# Editing a nanobody against an SH3 domain-containing protein

The target, an SH3 domain-containing protein: MKYIVIQSHVSNYPNPISLEKGDTVLIGNKYVGPENWNNWVYCYEERNNREGWVPEQIIHSKSKSVGFIIERYTAKELNVNVGEILVGSKELNGWIWCENVDKEAEGWVPKQNLGIS

The starting binder, a 122-residue nanobody: QVQLVETGGGLVQPGGSLRLSCTASGFTGYVPSSYWVRQAPGKGLEWLSGIRELIGSTSYARSVKGRFTISRDNAKNTLYLQMNSLQPDDTAVYFCVKVTTRPPPSNIIEYWGQGTQVTVSS

Predicted structure:
């Protein structure tokens, strides 16, 4: 799907967790909040010294506190300016995974910052 | 309602020690990290020390490493900064900061205390 950026977005998350298949993670707390967002677990991954929320479905738990990743995942956001054209491929919690082929860059962009092109 | 209250500041002579406390209340979400920053007169914010909750690691800015020690008592929801060998250049307002986050993509919210004044003077 092609989108046009209708409002700029700049990430406030400098070191998003990024995981490859086979990465080992430390498993922390499951998310509990008023939104009832189930199946999110706070994790630490050693390779890049990063932490963040990870979909529980992509973690194969070896113990209560250690698991490995069975599917690539990243919380990386894409910085975008009004008028840029993006190719979106999937949606998660009101964000679209977008690619800017002209800049060879990709990441999550809030859906509300996008119009259909 | 989220609150962070710093205590333990005050006037101290050079070479002295102070222990700052930061008591938290009203947090309903996960707090993956907490840290201390300071602002000296006429200067910007300087990050001093932090704790990462999941792995339990502590880190320090070069300017305070070996003199300051961060610690916590989770049963009391309190973060501490032990400050030793204080010098006049350590004079500042000291702030406790706690970071919350929610599932993805990330939404980081930093909560700040009001700050506590530390003055190092003879």
């Amino acid at each position: 799907m092609k989108y046009i950026v209708i409002q700029s977005h700049v990430s406030n998350y400098p070191n998003p967790i990024s995981l490859e298949k086979g990465d080992t993670v430390l498993i922390g707390n499951k998310y509990v909040g008023p939104e009832n967002w189930n199946n999110w677990v706070y994790c630490y991954e050693e390779r890049n010294n990063r932490e963040g929320w990870v979909p529980e479905q992509i973690i194969h738990s070896k113990s209560k506190s250690v698991g490995f990743i069975i599917e690539r995942y990243t919380a990386k956001e894409l910085n975008v300016n009004v008028g840029e054209i993006l190719v979106g491929s999937k949606e998660l919690n009101g964000w679209i995974w977008c690619e800017n082929v002209d800049k060879e860059a990709e990441g999550w962009v809030p859906k509300q910052n996008l119009g259909i092109s | 309602q989220v609150q962070l209250v710093e205590t333990g500041g005050g006037l101290v002579q050079p070479g002295g020690s102070l222990r700052l406390s930061c008591t938290a209340s009203g947090f309903t979400g996960y707090v993956p990290s907490s840290y201390w920053v300071r602002q000296a007169p006429g200067k910007g914010l300087e990050w001093l020390s932090g704790i990462r909750e999941l792995i339990g690691s502590t880190s320090y800015a070069r300017s305070v490493k070996g003199r300051f020690t961060i610690s916590r008592d989770n049963a009391k929801n309190t973060l501490y900064l032990q400050m030793n060998s204080l010098q006049p250049d350590d004079t500042a307002v000291y702030f406790c900061v706690k970071v919350t986050t929610r599932p993805p993509p990330s939404n980081i919210i930093e909560y700040w205390g009001q700050g506590t004044q530390v003055t190092v003077s003879s």

The site was rich in aromatic side chains. The binder's CDR1 loop lay against target Asn29, Tyr42 and Trp53, while CDR2 covered Tyr42 through Tyr44 and reached Asn49 and Glu51. CDR3 spread three consecutive prolines across the target's Tyr31, Trp37, Trp40, Trp53 and Trp95.

Numbering runs sequentially along each chain, without an antibody scheme. All structures and binding changes here were computed, and none was measured experimentally. Each variant was made from the working design, meaning the best one up to that point.

## Threonine 101 to aspartate, proline 105 to phenylalanine

These edits were predicted to boost binding. Binder Pro105 had rested on target Trp95 alone, whereas phenylalanine also reached Trp40, Tyr73, Ala75, Leu92 and Trp108, plausibly burying more nonpolar surface. At binder position 101, packing against target Trp53 gave way to a backbone hydrogen bond, and binder Ile108 left target Tyr13. Both edits entered the working design, their separate contributions unknown.

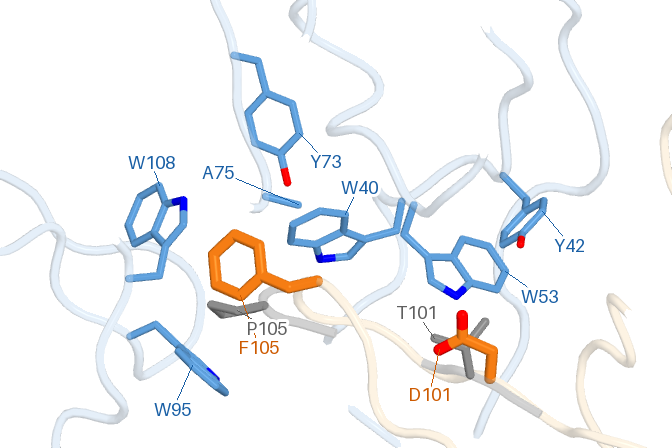
Proline 105 to phenylalanine and threonine 101 to aspartate near target Trp53 and Trp95, with old side chains gray, new ones orange and target residues blue. Here and below, any dashes link polar atoms that lie close in one sampled model; the text goes by what most predictions agree on, which may be fewer bonds.

## Proline 32 to isoleucine, phenylalanine 105 to tryptophan

The modelled interaction got weaker. Binder Ile32 met target Tyr42 as proline had. The binder's larger Trp105 added target Tyr13 and Glu77 and hydrogen-bonded to Tyr73, while binder Asp101 replaced Ser106 against that same Tyr13. These contacts did not readily explain the loss.

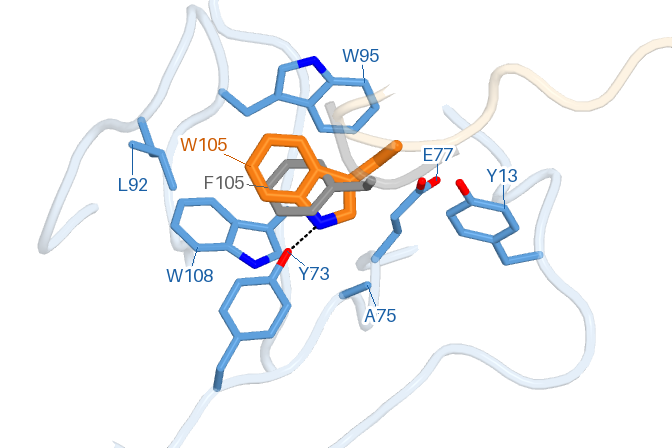
Phenylalanine 105 to tryptophan among target Tyr13, Tyr73, Glu77 and Trp95.

## Leucine 54 to lysine, phenylalanine 105 to tyrosine

This variant came out far behind in the prediction and could not be placed reliably on the target. Binder Leu54 had covered target Gly28, Tyr42, Cys43 and Tyr44. A charge on that patch, or a hydroxyl among the largely nonpolar neighbors of position 105, may have been costly to bury.

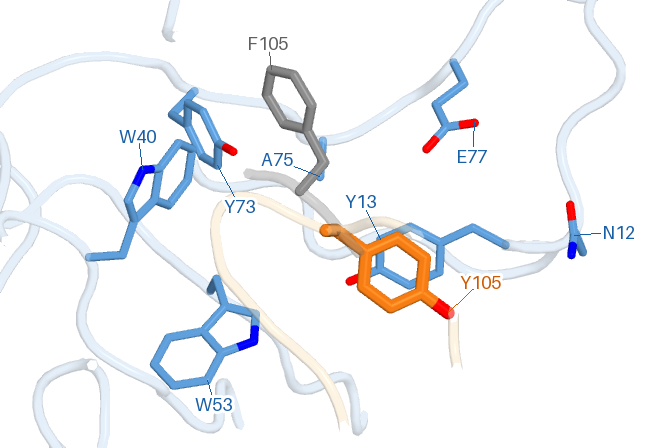
Phenylalanine 105 to tyrosine, overlaid on the earlier pose, near target Tyr13, Trp40 and Tyr73.

## Leucine 54 to arginine, aspartate 101 to tyrosine

The pair was computed to be highly unfavorable, with no trustworthy pose to inspect. Arginine brought charge to leucine's nonpolar position, and tyrosine added bulk where binder Asp101 had made a backbone hydrogen bond with target Trp53. Either could have disrupted the fit.

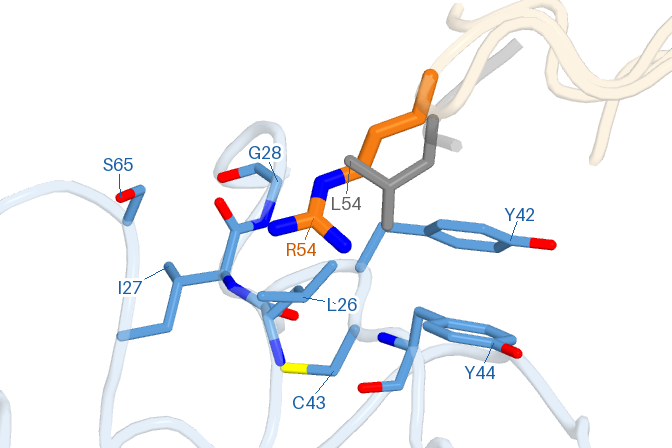
Leucine 54 to arginine, overlaid on the earlier pose, beside target Tyr42, Cys43 and Tyr44.

## Arginine 52 to lysine, arginine 102 to tyrosine

Predicted binding was essentially unchanged, so the working design stayed. Binder Arg52 had formed a hydrogen bond with target Asn49 and a salt bridge with Glu51. Lysine only grazed Glu51, though its positive charge may have preserved some attraction. At binder position 102, tyrosine leaned on target Tyr31 as arginine had.

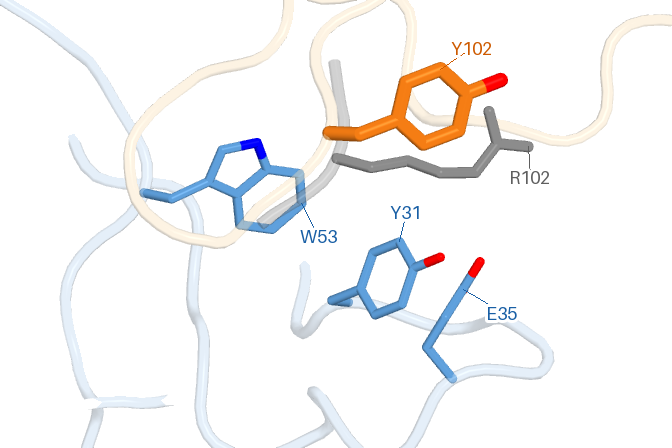
Arginine 102 to tyrosine near target Tyr31, Glu35 and Trp53.

## Tyrosine 30 to phenylalanine, phenylalanine 105 to alanine

This variant came out ahead in the prediction. Without its hydroxyl, binder residue 30 kept target Asn29 and Tyr42 but left Trp53. Binder Ala105 gave up the target's tryptophans, sitting against Tyr13 and Ala75 and making backbone hydrogen bonds with Ser11 and Glu77.

Nearby, binder Arg102 gained target Trp37, and binder Pro104 exchanged that residue for Ala75. The smaller side chain may have let CDR3 settle differently, although neither edit was tested alone. Both were carried forward alongside Asp101.

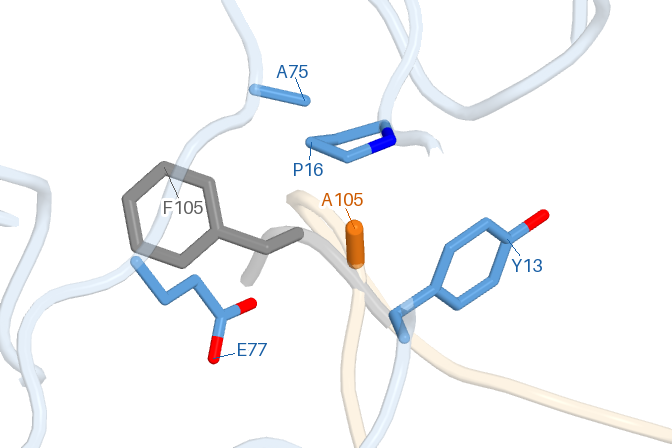
Phenylalanine 105 to alanine, with the old binder overlaid on the new pose, near target Tyr13, Ala75 and Glu77.

## Serine 106 to asparagine, asparagine 107 to arginine

Together these were predicted to diminish binding. Binder Ser106 had only brushed target His9, Ser11, Tyr13 and Glu77, and its replacement held no lasting contact. Position 107 had none before or after, so direct contacts offered little explanation.

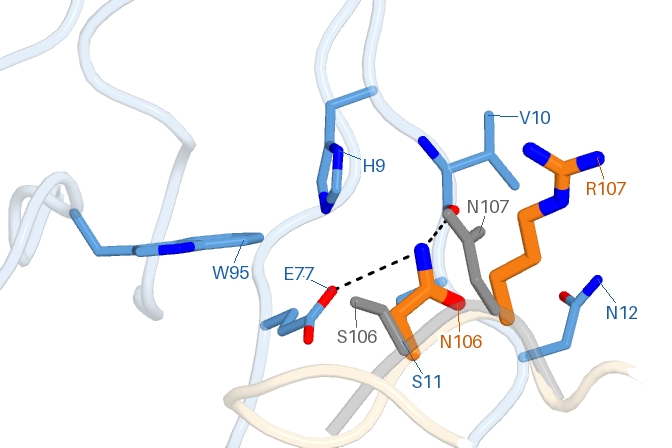
Serine 106 to asparagine and asparagine 107 to arginine near target His9, Ser11 and Glu77.

## Arginine 102 to glycine, alanine 105 to glycine

The two glycines were computed to be unfavorable. Binder position 102 lost its packing against target Tyr31 and Trp37. Position 105 kept a backbone hydrogen bond with target Glu77 but lost Ser11, Tyr13 and Ala75. Glycine removes contact surface and adds flexibility, and both effects may have mattered.

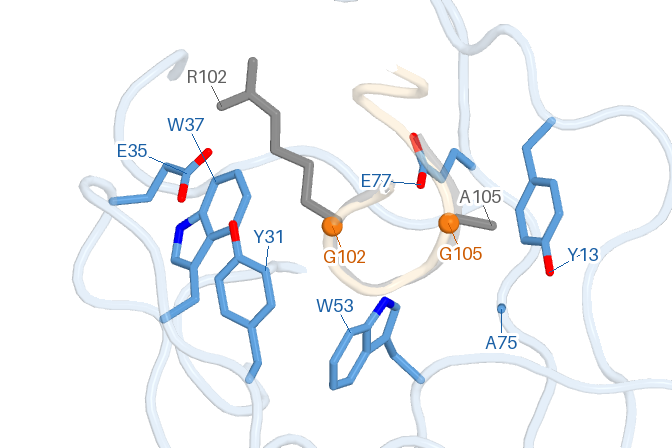
Arginine 102 to glycine and alanine 105 to glycine near target Tyr13, Tyr31, Trp37 and Glu77.

## Leucine 54 to arginine, aspartate 101 to serine

Here the modelled interaction got much weaker. Binder Arg54 retained only Tyr44 of leucine's target partners, while binder Arg52 and Ile55 lost their holds on target Asn49 and Tyr44, suggesting an unsettled CDR2. The shorter binder Ser101 still hydrogen-bonded to target Trp53 but no longer to Tyr13.

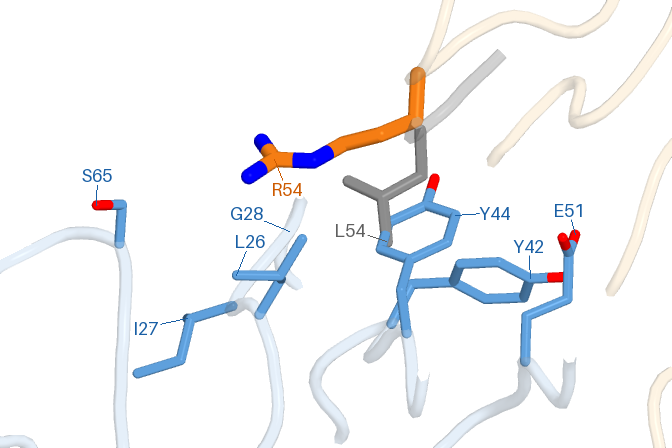
Leucine 54 to arginine beside target Tyr42, Tyr44 and Glu51.

## Phenylalanine 30 to threonine, proline 104 to tryptophan

These edits were predicted to diminish binding sharply, and no dependable pose emerged. Binder Pro104 had nestled among target Trp40, Ala75, Glu77, Trp95 and Trp108, where tryptophan may have been too large. Threonine also removed the binder ring that had rested on target Asn29 and Tyr42.

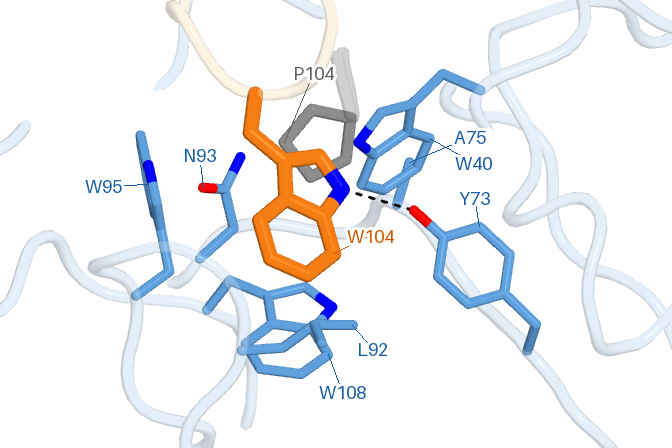
Proline 104 to tryptophan near target Trp40, Trp95 and Trp108.

## Proline 103 to methionine, serine 106 to lysine

The prediction put this variant far behind and left its placement uncertain. Binder Pro103 had sat among target Tyr31, Trp37, Trp40 and Trp53. Proline's rigid ring stacks well on aromatic faces, a fit that flexible methionine may not have reproduced, though the new lysine could also have contributed.

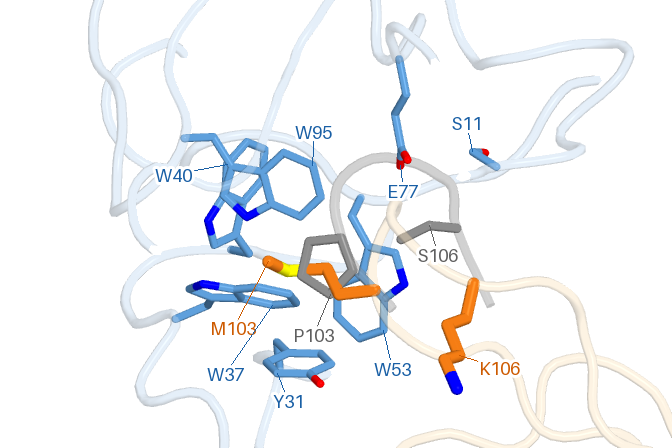
Proline 103 to methionine and serine 106 to lysine near target Ser11, Trp37, Trp40 and Trp53.

## Arginine 52 to tyrosine, serine 106 to histidine

This combination was computed to be strongly unfavorable. Binder Tyr52 found no stable partner, forfeiting arginine's bonds with target Asn49 and Glu51. Binder His106 settled against target Tyr13 and Tyr42, while binder Phe30 and Pro32 lost their packing, which suggested that the nanobody had shifted.

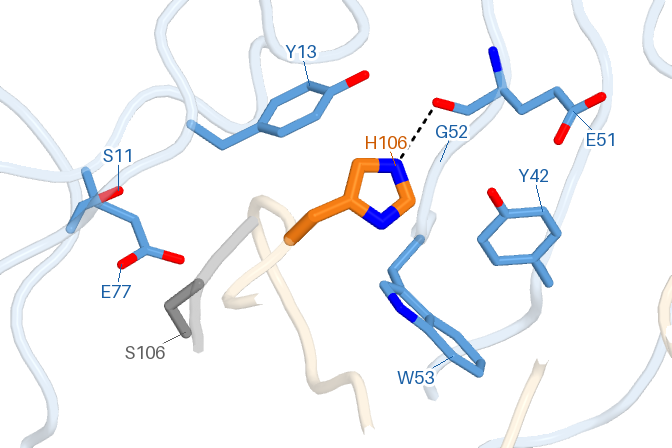
Serine 106 to histidine near target Tyr13, Tyr42 and Trp53.

## Arginine 102 to valine, alanine 105 to lysine

The modelled interaction became far weaker. Binder Val102 preserved the contacts with target Tyr31 and Trp37. Binder Lys105, however, traded its backbone hydrogen bonds with target Ser11 and Glu77 for a bond to Tyr42, and binder Pro104 lost target Ala75 and Trp108. The long side chain may have pulled the loop from its seat.

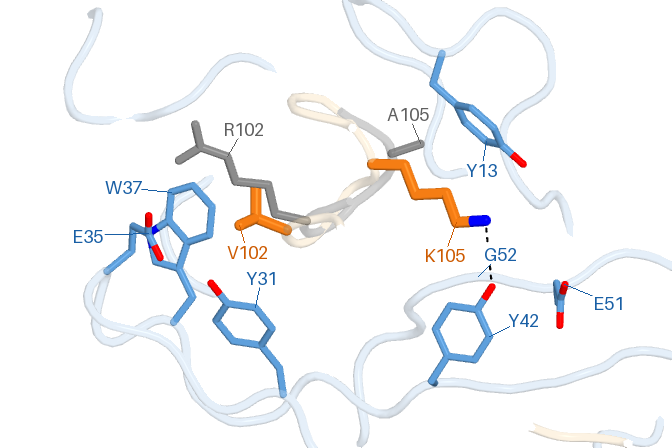
Alanine 105 to lysine and arginine 102 to valine near target Tyr13, Tyr31 and Tyr42.

## Aspartate 101 to leucine, alanine 105 to arginine

A large loss of binding was predicted. Binder Leu101 lay against target Tyr42 and Trp53, with a backbone hydrogen bond to the latter, but could not replace aspartate's bond to Tyr13. Binder Arg105 kept target Tyr13 and Glu77 while losing Ser11 and Ala75. A new backbone bond between binder Ile108 and target Asn12 apparently did not compensate.

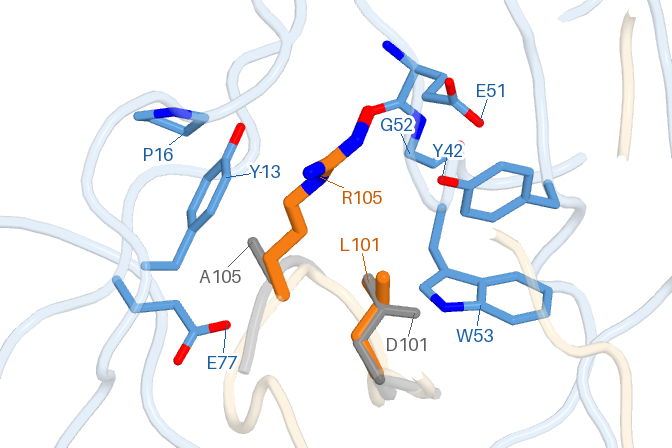
Alanine 105 to arginine and aspartate 101 to leucine near target Tyr13, Trp53 and Glu77.

## Leucine 54 to arginine, asparagine 107 to aspartate

This variant fell far behind in the prediction, without a credible pose. Binder Asn107 had no steady partner to lose, so the likelier cause was replacing leucine with a charged residue against target Tyr42, Cys43 and Tyr44. That reading agreed with the earlier variants at position 54.

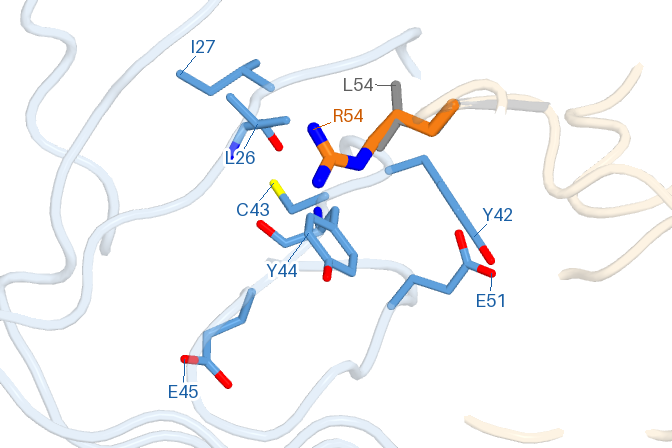
Leucine 54 to arginine, overlaid on the earlier pose, near target Leu26, Tyr42 and Tyr44.

## Arginine 52 to asparagine, isoleucine 108 to valine

The edits were predicted to diminish binding greatly. Binder Asn52 hydrogen-bonded to target Glu51 but, being short and neutral, supplied neither the salt bridge nor the bond to Asn49. Binder Leu54 also lost target Tyr42, and the binder's smaller Val108 no longer held target Tyr13. Either loop could have been responsible.

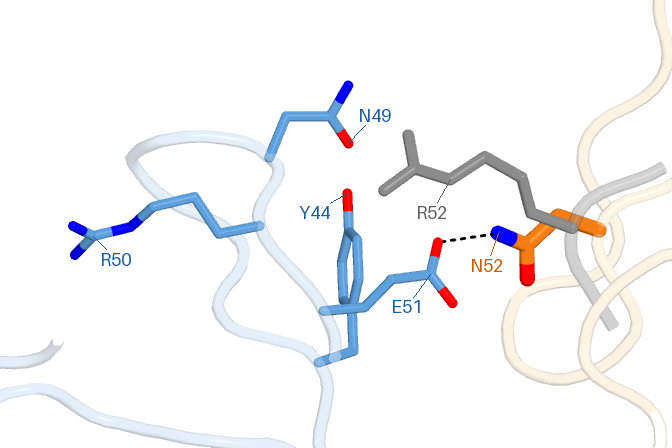
Arginine 52 to asparagine beside target Tyr44, Asn49 and Glu51.

## Proline 32 to glycine, proline 103 to glutamine

Replacing both prolines was computed to be very unfavorable, and the complex could not be modelled with confidence. Binder Pro32 had rested on target Tyr42, and binder Pro103 in the aromatic cluster around target Trp37. The replacements probably loosened both loops while removing nonpolar rings.

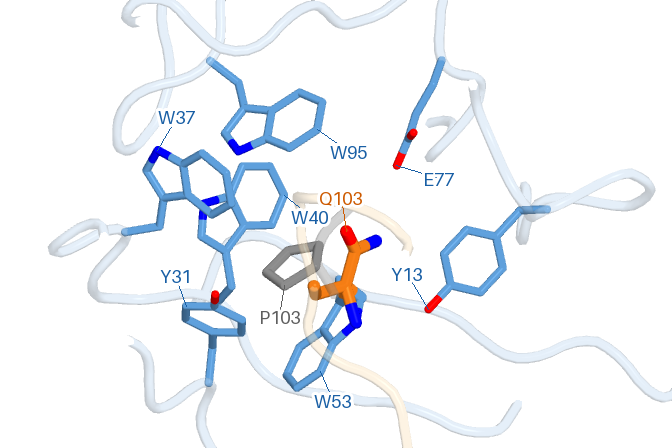
Proline 103 to glutamine among target Tyr31, Trp37, Trp40 and Trp53.

## Threonine 28 to glycine, phenylalanine 30 to valine

With these CDR1 edits, the modelled interaction got much weaker. Binder position 28 only skimmed target Val32 in either form. Binder Val30 kept target Asn29 but lost Tyr42, suggesting that the aromatic ring's reach mattered, although glycine could also have altered the loop.

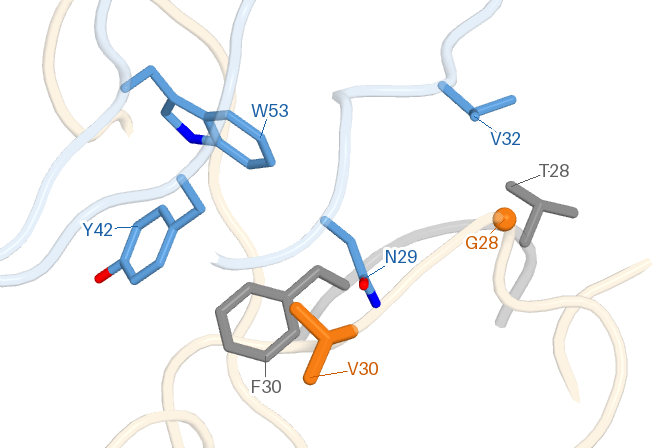
Phenylalanine 30 to valine and threonine 28 to glycine near target Asn29, Val32 and Tyr42.

## Arginine 52 to alanine, proline 104 to lysine

This pair came out far behind in the prediction. Binder Ala52 lost both target Asn49 and Glu51. Binder Lys104 touched target Trp37 and Trp95 and hydrogen-bonded to the Asn93 backbone, but abandoned proline's other partners. Binder Ala105 lost target Tyr13 and Glu77 too, so the disturbance seemed to spread along CDR3.

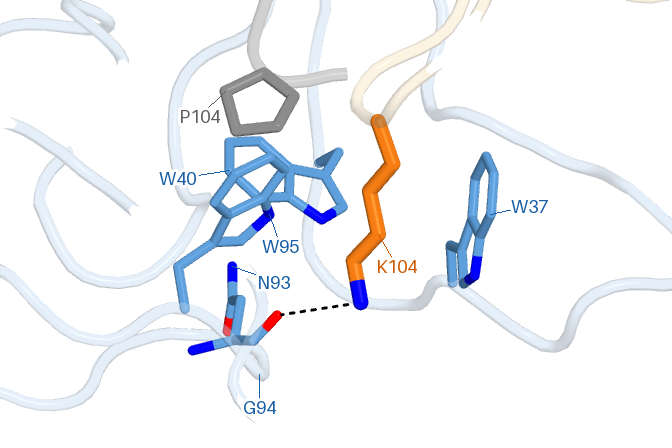
Proline 104 to lysine, with the old binder overlaid on the new pose, near target Trp37, Asn93 and Trp95.

## The final design and what the target wants

The best design carried tyrosine 30 to phenylalanine, threonine 101 to aspartate and proline 105 to alanine, the last by way of phenylalanine. Its interface was modelled with confidence, and it came out far ahead of the start in the prediction.

Its sequence: QVQLVETGGGLVQPGGSLRLSCTASGFTGFVPSSYWVRQAPGKGLEWLSGIRELIGSTSYARSVKGRFTISRDNAKNTLYLQMNSLQPDDTAVYFCVKVTDRPPASNIIEYWGQGTQVTVSS

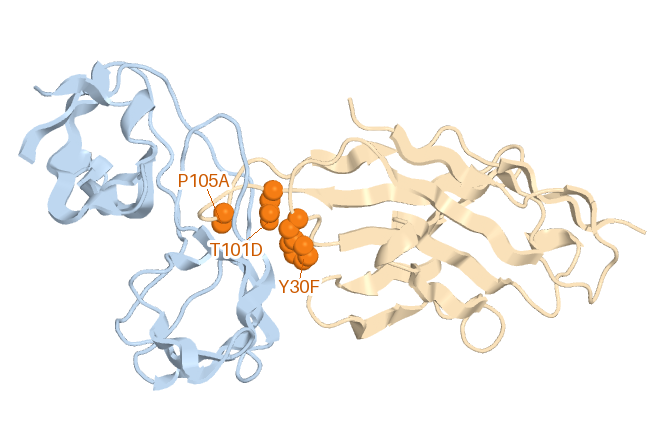
The whole final complex, with the target pale blue, the binder pale orange and side chains that differ from the start as orange spheres.

Because edits came in pairs, preferences at single positions remained inferences. In the binder's CDR3, the predictions favored prolines at 103 and 104 against the target's tryptophans, and aspartate at 101 to hydrogen-bond with target Tyr13 and Trp53. At binder position 105 they favored alanine, which combined modest packing with backbone bonds to target Ser11 and Glu77. Phenylalanine was accommodated there, but variants with tryptophan, tyrosine, glycine, lysine or arginine fell behind. Binder positions 102 and 108 seemed to need enough side chain to reach target Tyr31 and Tyr13, respectively.

In CDR1, the predictions favored Phe30 and Pro32 against target Tyr42. In CDR2, they favored nonpolar Leu54, beside the unedited Ile55, on the patch around target Tyr44, and a positive residue at 52 facing target Glu51. They argued against a positive charge at binder position 54, a neutral residue at 52, a small residue at 30, and replacing the prolines that lay on the target's aromatic rings.